Scientist: The target is a MarR family transcriptional regulator from Streptomyces: MITPTKGIAPDRCLLAVGAQVLLQLDEPRSVSQTWARLKTWRAGHGHSSPVSFGWFVLALDVLYSMGAIELDQDILVARSMHAAPLER

The starting antibody Fv, numbered sequentially along each chain, is: VH: QVQLPESGPRLVKPSETLSLTCSVSGESISKSFTLWTWIRQHPGKGLEWIGNIDSEESTDYSPSLKTRLTISIDTSKNQFYLRLNSATAADTAVYYCARRELTLRRYGFAAALMYVWGQGTTVTVSS VL: DIVMTQSPLSLPVTPGEPASISCRSSQSLLASNGKNLLDWYLQKPGQSPQLLIYLASNRASGVPDRFSGSGSGTYFTLKISRVEAEDVGVYYCMQSYQSTPTFGQGTKVEIK

Structure prediction before any mutation:
């Protein structure tokens, strides 16, 4: 894995968006609540470039593949990352 | 089967408000993984995304329409709405509602896809 | 907004022969995970649009395998390996890289 290139705005990298998503999961939240909260958080923290819903979905997929989140029914839960023997 | 019939006046006078309803049948509009979406198709042109709303009432609007545009949702009626103020002839189009939804797989999320569209309703803005 | 430019705008075809439609974006649609935020839709005569291809190369559910998508960055192609009469209509590419999705102008495919 190659780290993001310096000079790329943080809100344009899927790992950066993923980190911002994790900030919204200080407690378990639905996917819709997480999305709404991310948009509000970004507006309030000087991230004037809106994130697309497509990027949000890709960020969730990245986080899930890394073991950083779980989905329990409709609820996203943040996790500590570790090597889990999950189906691929 | 999920269906998204659009309804509303077919003729709107210039400067008046264009108002449309999308009625969701076959599933709950409160579905968590879903952006309830408006898209229009201009005569002789292609498709234009207008905006969307989710069950948390969070909206996204096309920047070109934002100052005139309101999208709202009524979960008790299983409907969402388009309101476009100060209509002009440029707003003449076929208007579609669509469901953009997150496709879940056993191992995670796949994409945000628009598999379900309404049939479309023609709105003409004319004197 | 990202401008999506399709070519050709009109494509007369003979059934049984291949067809190819291109879509060019004014900015890269490639996300940092290697996926391109580009979808293809078909609008058959008298119908609403239907999803064909998502993330540049994945066929939507129920779409025949004669349809394929390829490309990356700013240039994308939809191919039909052997055109059938039911494939007529207007094909649109759409980007979802920005928060405001935008569509190409459409390519009208019709039988010669």

Colleague: Every structure and change in binding here is computed, not measured.

Scientist: Would light-chain S32D, in CDR-L1, tighten or loosen the grip on the target?

Colleague: Neither, the prediction says. Aspartate keeps serine's hydrogen bond to the target's L14 backbone and adds packing against C13 and L14, while heavy-chain F109 gains contact with target D61 and Y64. Even so, the starting design remains the incumbent.

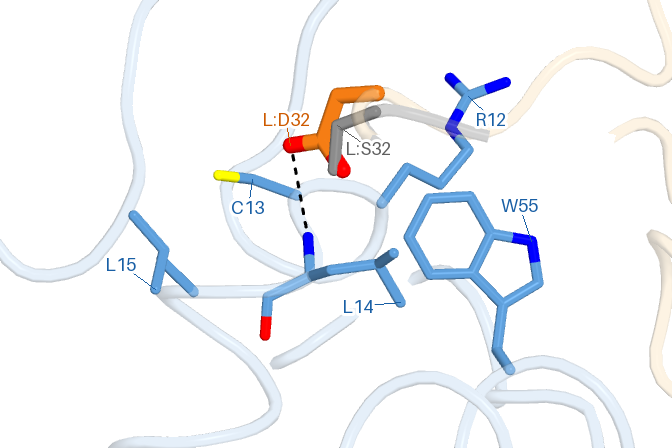
Light-chain S32D near target C13 and L14, with the old side chain gray, the new one orange and target residues blue. Dashes in these pictures mark polar contacts in a single prediction; the text goes by what most predictions agree on, which may be fewer bonds.

Scientist: What would you expect from heavy-chain T59Q, in CDR-H2?

Colleague: Roughly unchanged binding, so it is dropped. Either residue only grazes target K39, and light-chain Y97's loss of a backbone hydrogen bond to target W55 has little apparent cost.

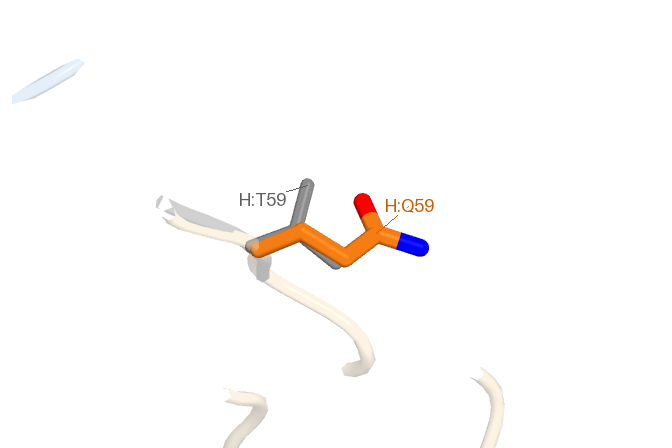
Heavy-chain T59Q, with no target residue close enough to draw.

Scientist: How would binding shift with heavy-chain G108I, in CDR-H3?

Colleague: It is predicted to weaken, and we keep glycine, which sits just at the edge of target D61 and Y64. The mutant has no reliable pose, so I can only infer that a branched side chain crowds the loop or restricts its shape.

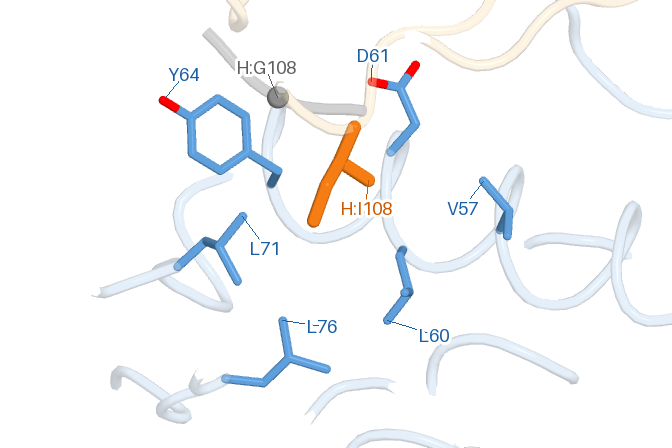
Heavy-chain G108I near target D61 and Y64.

Scientist: Should I expect heavy-chain D54N, in CDR-H2, to boost binding?

Colleague: Yes, a boost is predicted, and this becomes the incumbent. Aspartate hardly reaches target S32 and W35, whereas asparagine hydrogen-bonds to the S32 backbone. Its amide can donate a hydrogen bond, which a charged carboxylate cannot, and that may explain the gain. Nearby, heavy-chain S32 bonds to the target's V31 backbone, and heavy-chain T59 and D60 add contacts with target K39.

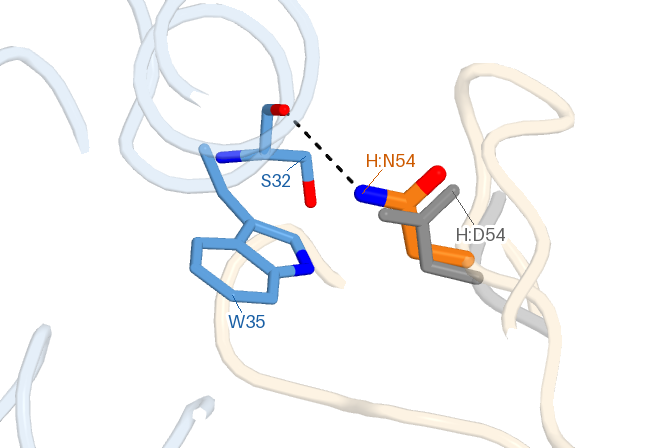
Heavy-chain D54N beside target S32 and W35.

Scientist: Would heavy-chain N54Y, together with F109H in CDR-H3, tighten or loosen the grip?

Colleague: Loosen it greatly, by prediction, so both are rejected. No dependable pose emerges. Tyrosine may be too bulky for asparagine's backbone bond, and histidine too polar to replace phenylalanine against target L60, Y64 and L71. This trial cannot apportion the blame.

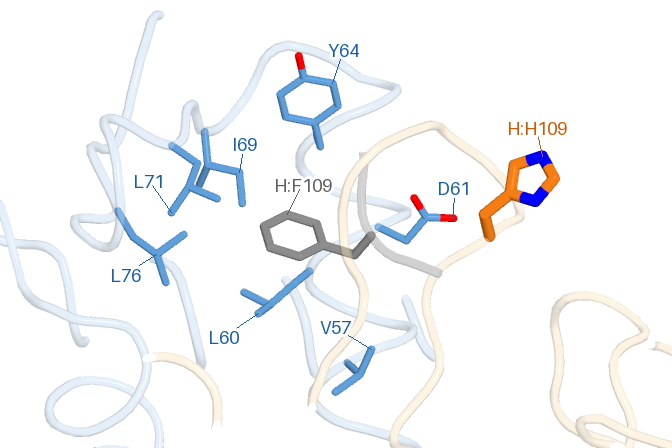
Heavy-chain F109H, overlaid on the earlier design's pose, among target L60, D61, Y64 and L71.

Scientist: What would you expect from heavy-chain F109W with light-chain S99G, in CDR-L3?

Colleague: Expect weaker binding; the incumbent stays. Tryptophan retains target L60 and the backbone bond to D61 but loses Y64 and L71, perhaps because the larger ring fits poorly. Glycine gives up serine's packing on target P50 and S52, and light-chain L37 loses target W55. Either mutation could be responsible.

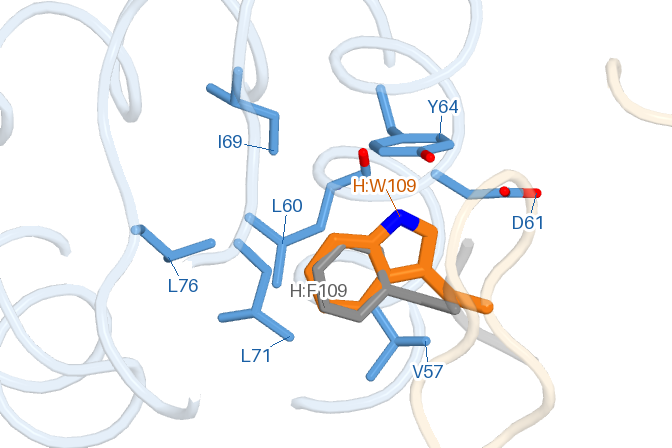
Heavy-chain F109W among target L60, D61, Y64 and L71.

Scientist: How would binding shift with light-chain S32D, now that heavy-chain N54 is in place?

Colleague: It is predicted to strengthen, and the mutation is carried forward. As before, aspartate keeps the bond to the target's L14 backbone and packs on C13 and L14. That closer fit may help, but the contacts don't explain why it pays off only now.

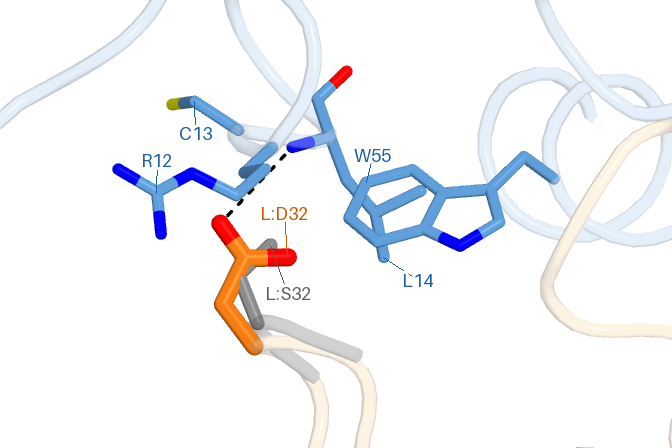
Light-chain S32D beside target R12, C13 and L14.

Scientist: Should I expect a boost from heavy-chain A110D, in CDR-H3, plus light-chain P101L, in CDR-L3?

Colleague: Yes, the prediction improves, and both join the incumbent. Neither original residue holds the target steadily; leucine still doesn't, and aspartate merely brushes target V57 and L58. Elsewhere, heavy-chain S55 gains a hydrogen bond to target S32 and heavy-chain R100 packs on target F53. A backbone bond from heavy-chain S32 disappears, as does light-chain packing on target W55 by L37 and on P50 by S99. The benefit may come through loop shape, and neither mutation can be credited alone.

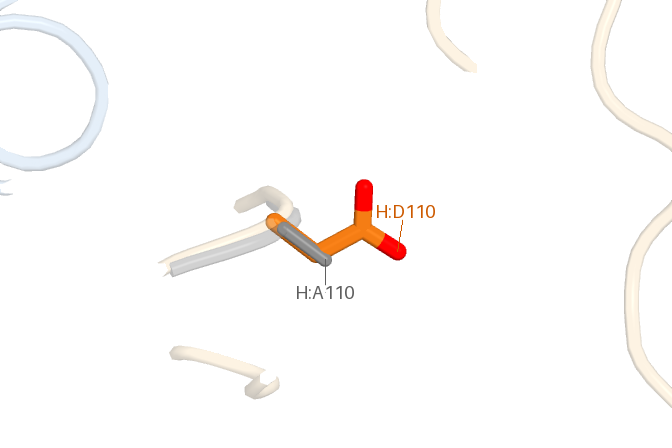
Heavy-chain A110D, with no target residue near enough to show.

Scientist: Would heavy-chain L35V, in CDR-H1, tighten or loosen the grip?

Colleague: Neither is predicted, so leucine stays. The shorter valine still packs on target F53. The new heavy-chain S55 and R100 contacts vanish, but heavy-chain E56 reaches target A36 and light-chain L37 regains target W55, possibly an even trade.

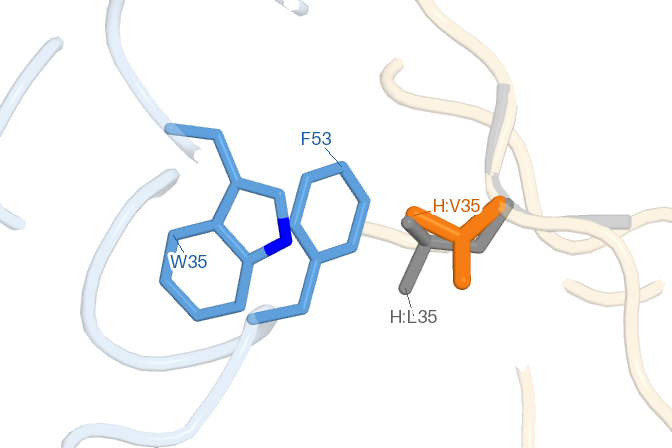
Heavy-chain L35V near target W35 and F53.

Scientist: What would you expect from light-chain Q98S, in CDR-L3?

Colleague: Expect about the same binding, and no new incumbent. Both residues only skim target S52, so shortening the side chain probably sacrifices little.

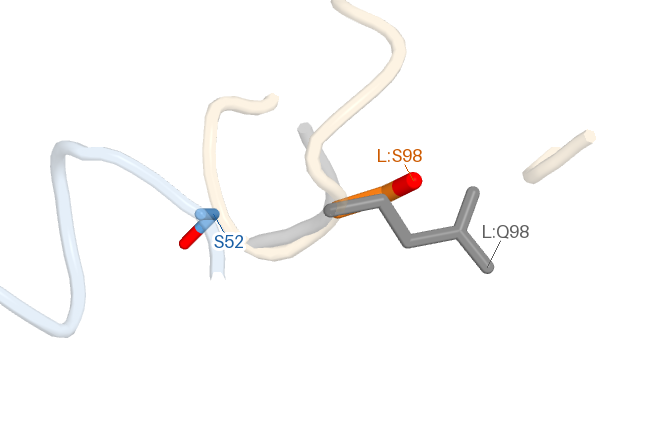
Light-chain Q98S beside target S52.

Scientist: How would binding shift with heavy-chain G108F?

Colleague: It is predicted to weaken, so glycine stays. The ring packs on target Y64, which glycine scarcely touches, but heavy-chain R105 loses its salt bridge to target D61, and heavy-chain S32 trades a hydrogen bond to target S32 for one through its own backbone. Taken with the isoleucine result, this suggests the loop tolerates bulk poorly here.

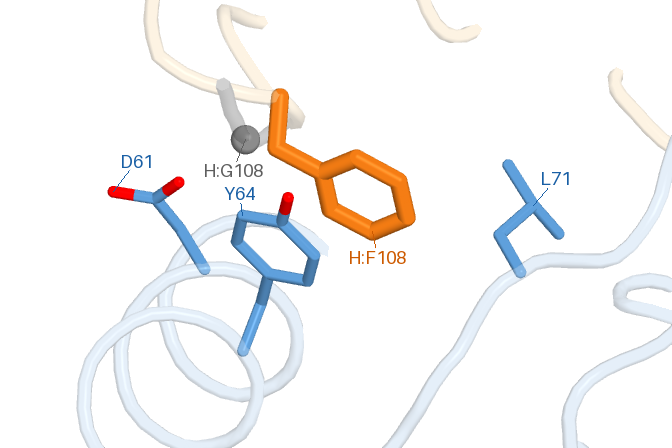
Heavy-chain G108F near target D61, Y64 and L71.

Scientist: Should I expect heavy-chain R106K, in CDR-H3, to boost binding?

Colleague: No, expect no change, and arginine is retained. The swap conserves positive charge, and neither residue makes lasting contact with the target.

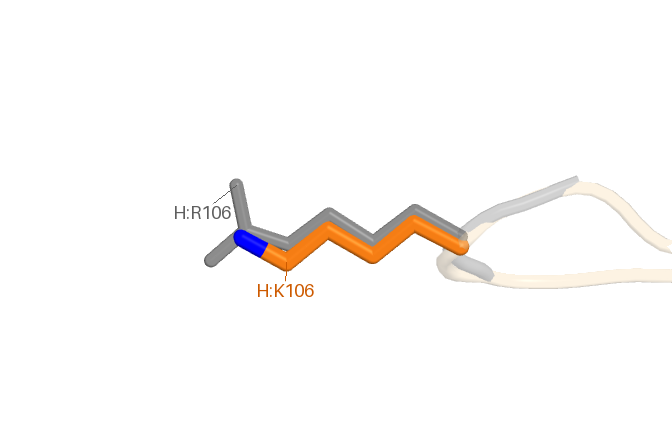
Heavy-chain R106K, with no target residue within drawing range.

Scientist: Would heavy-chain Y107H, in the same loop, tighten or loosen the grip?

Colleague: Neither, as modelled, so tyrosine stays. Both rings make only glancing contact with target D61 and Y64, so little seems to depend on the choice.

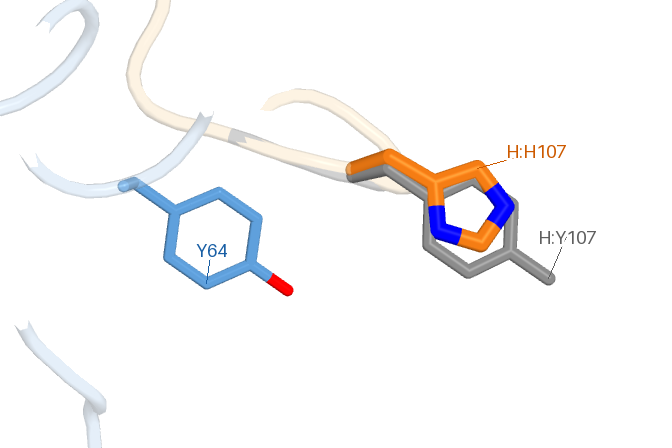
Heavy-chain Y107H beside target Y64.

Scientist: What would you expect from heavy-chain R100D with light-chain S99E?

Colleague: Expect far weaker binding; both are discarded. In the incumbent, arginine lies against target F53 and serine against target S52. The mutant cannot be placed with confidence. Acids may be costly to bury against this uncharged patch, though their separate effects are unknown.

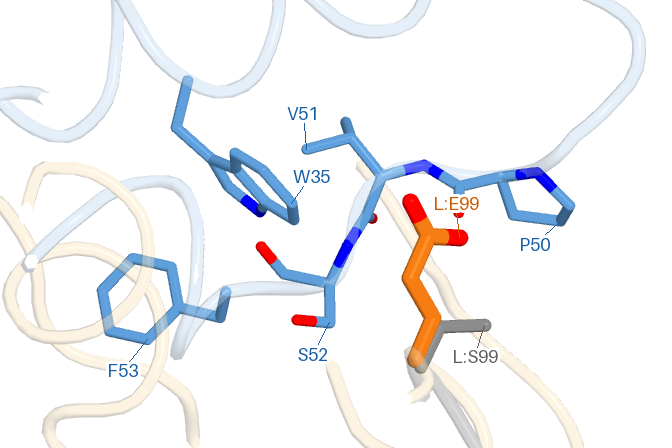
Light-chain S99E, overlaid on the earlier design's pose, near target P50, S52 and F53.

Scientist: How would binding shift with light-chain N33Y, in CDR-L1?

Colleague: It is not predicted to shift appreciably, so asparagine stays. Tyrosine keeps the packing on target L14 and extends to V62, but that extra hydrophobic contact brings no clear benefit.

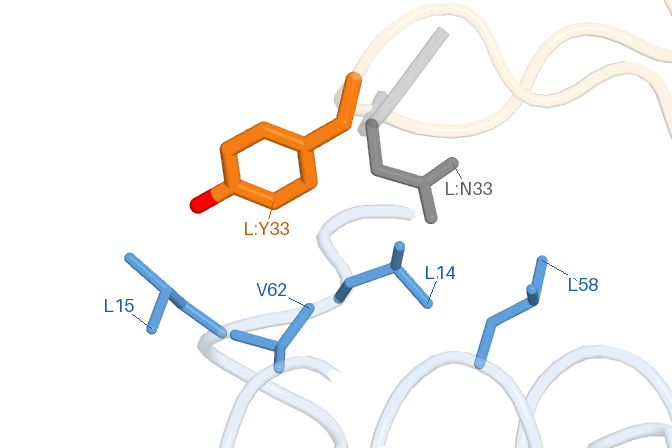
Light-chain N33Y near target L14 and V62.

Scientist: Should I expect a boost from combining heavy-chain Y107H and light-chain Q98S?

Colleague: No, expect no change, as with each alone. Histidine still only grazes target D61 and Y64, and serine target S52, so the incumbent stands.

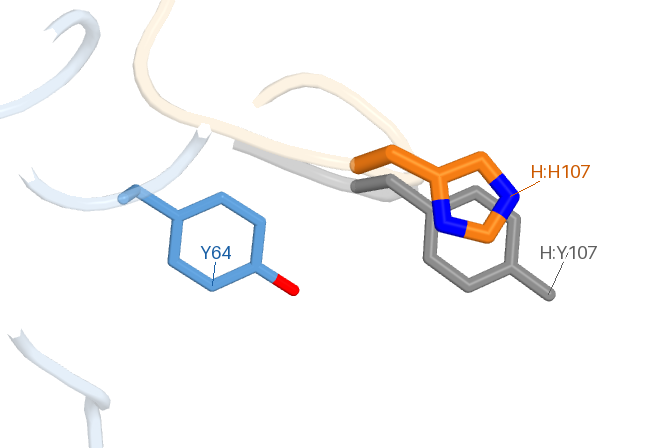
Heavy-chain Y107H, from the paired mutations, beside target Y64.

Scientist: Which design is best overall?

Colleague: The one with heavy-chain D54N and A110D and light-chain S32D and P101L. It has a confidently modelled interface and is predicted to bind far better than the start.

Its sequence is: VH: QVQLPESGPRLVKPSETLSLTCSVSGESISKSFTLWTWIRQHPGKGLEWIGNINSEESTDYSPSLKTRLTISIDTSKNQFYLRLNSATAADTAVYYCARRELTLRRYGFDAALMYVWGQGTTVTVSS VL: DIVMTQSPLSLPVTPGEPASISCRSSQSLLADNGKNLLDWYLQKPGQSPQLLIYLASNRASGVPDRFSGSGSGTYFTLKISRVEAEDVGVYYCMQSYQSTLTFGQGTKVEIK

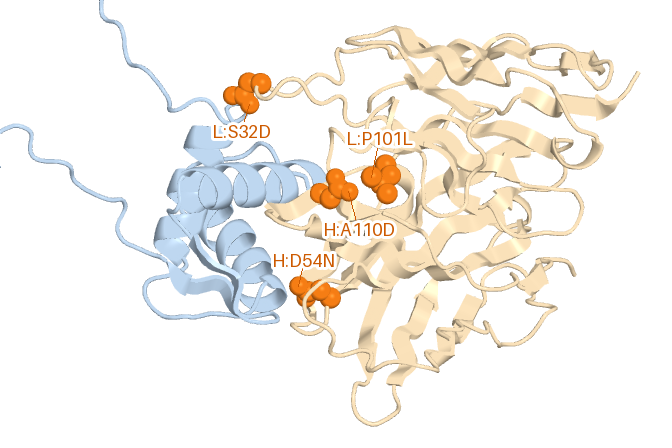
The final complex, with the target pale blue, the binder pale orange and side chains that differ from the start as orange spheres.

Scientist: What does this target want from a binder?

Colleague: The predictions favor hydrophobic packing supported by well-placed polar groups. Heavy-chain F109 lies against target L60, Y64, I69, L71 and L76, with heavy-chain L102 and L104 covering target V57 and L71. Target F53 takes leucine or valine at heavy-chain 35, alongside R100 and A112.

Around target S32, they favor small, neutral hydrogen-bonding residues: heavy-chain N54, S32 and S55. Complementary charges pair heavy-chain D60 with target K39 and heavy-chain R105 with target D61. Light-chain D32 fits against target C13 and L14, while light-chain S96 and Y97 bond to target S52 through their backbones, with Y97 also packing on W55. Keep heavy-chain D110 and light-chain L101 together, since they are tested only as a pair.

The predictions disfavor bulk at heavy-chain 108. Less certainly, because the evidence comes from paired mutations, avoid replacing heavy-chain F109, putting tyrosine at heavy-chain 54, losing light-chain S99 or placing acids against target S52 and F53. The swaps tried at heavy-chain 59, 106 and 107 and light-chain 33 and 98 make little predicted difference.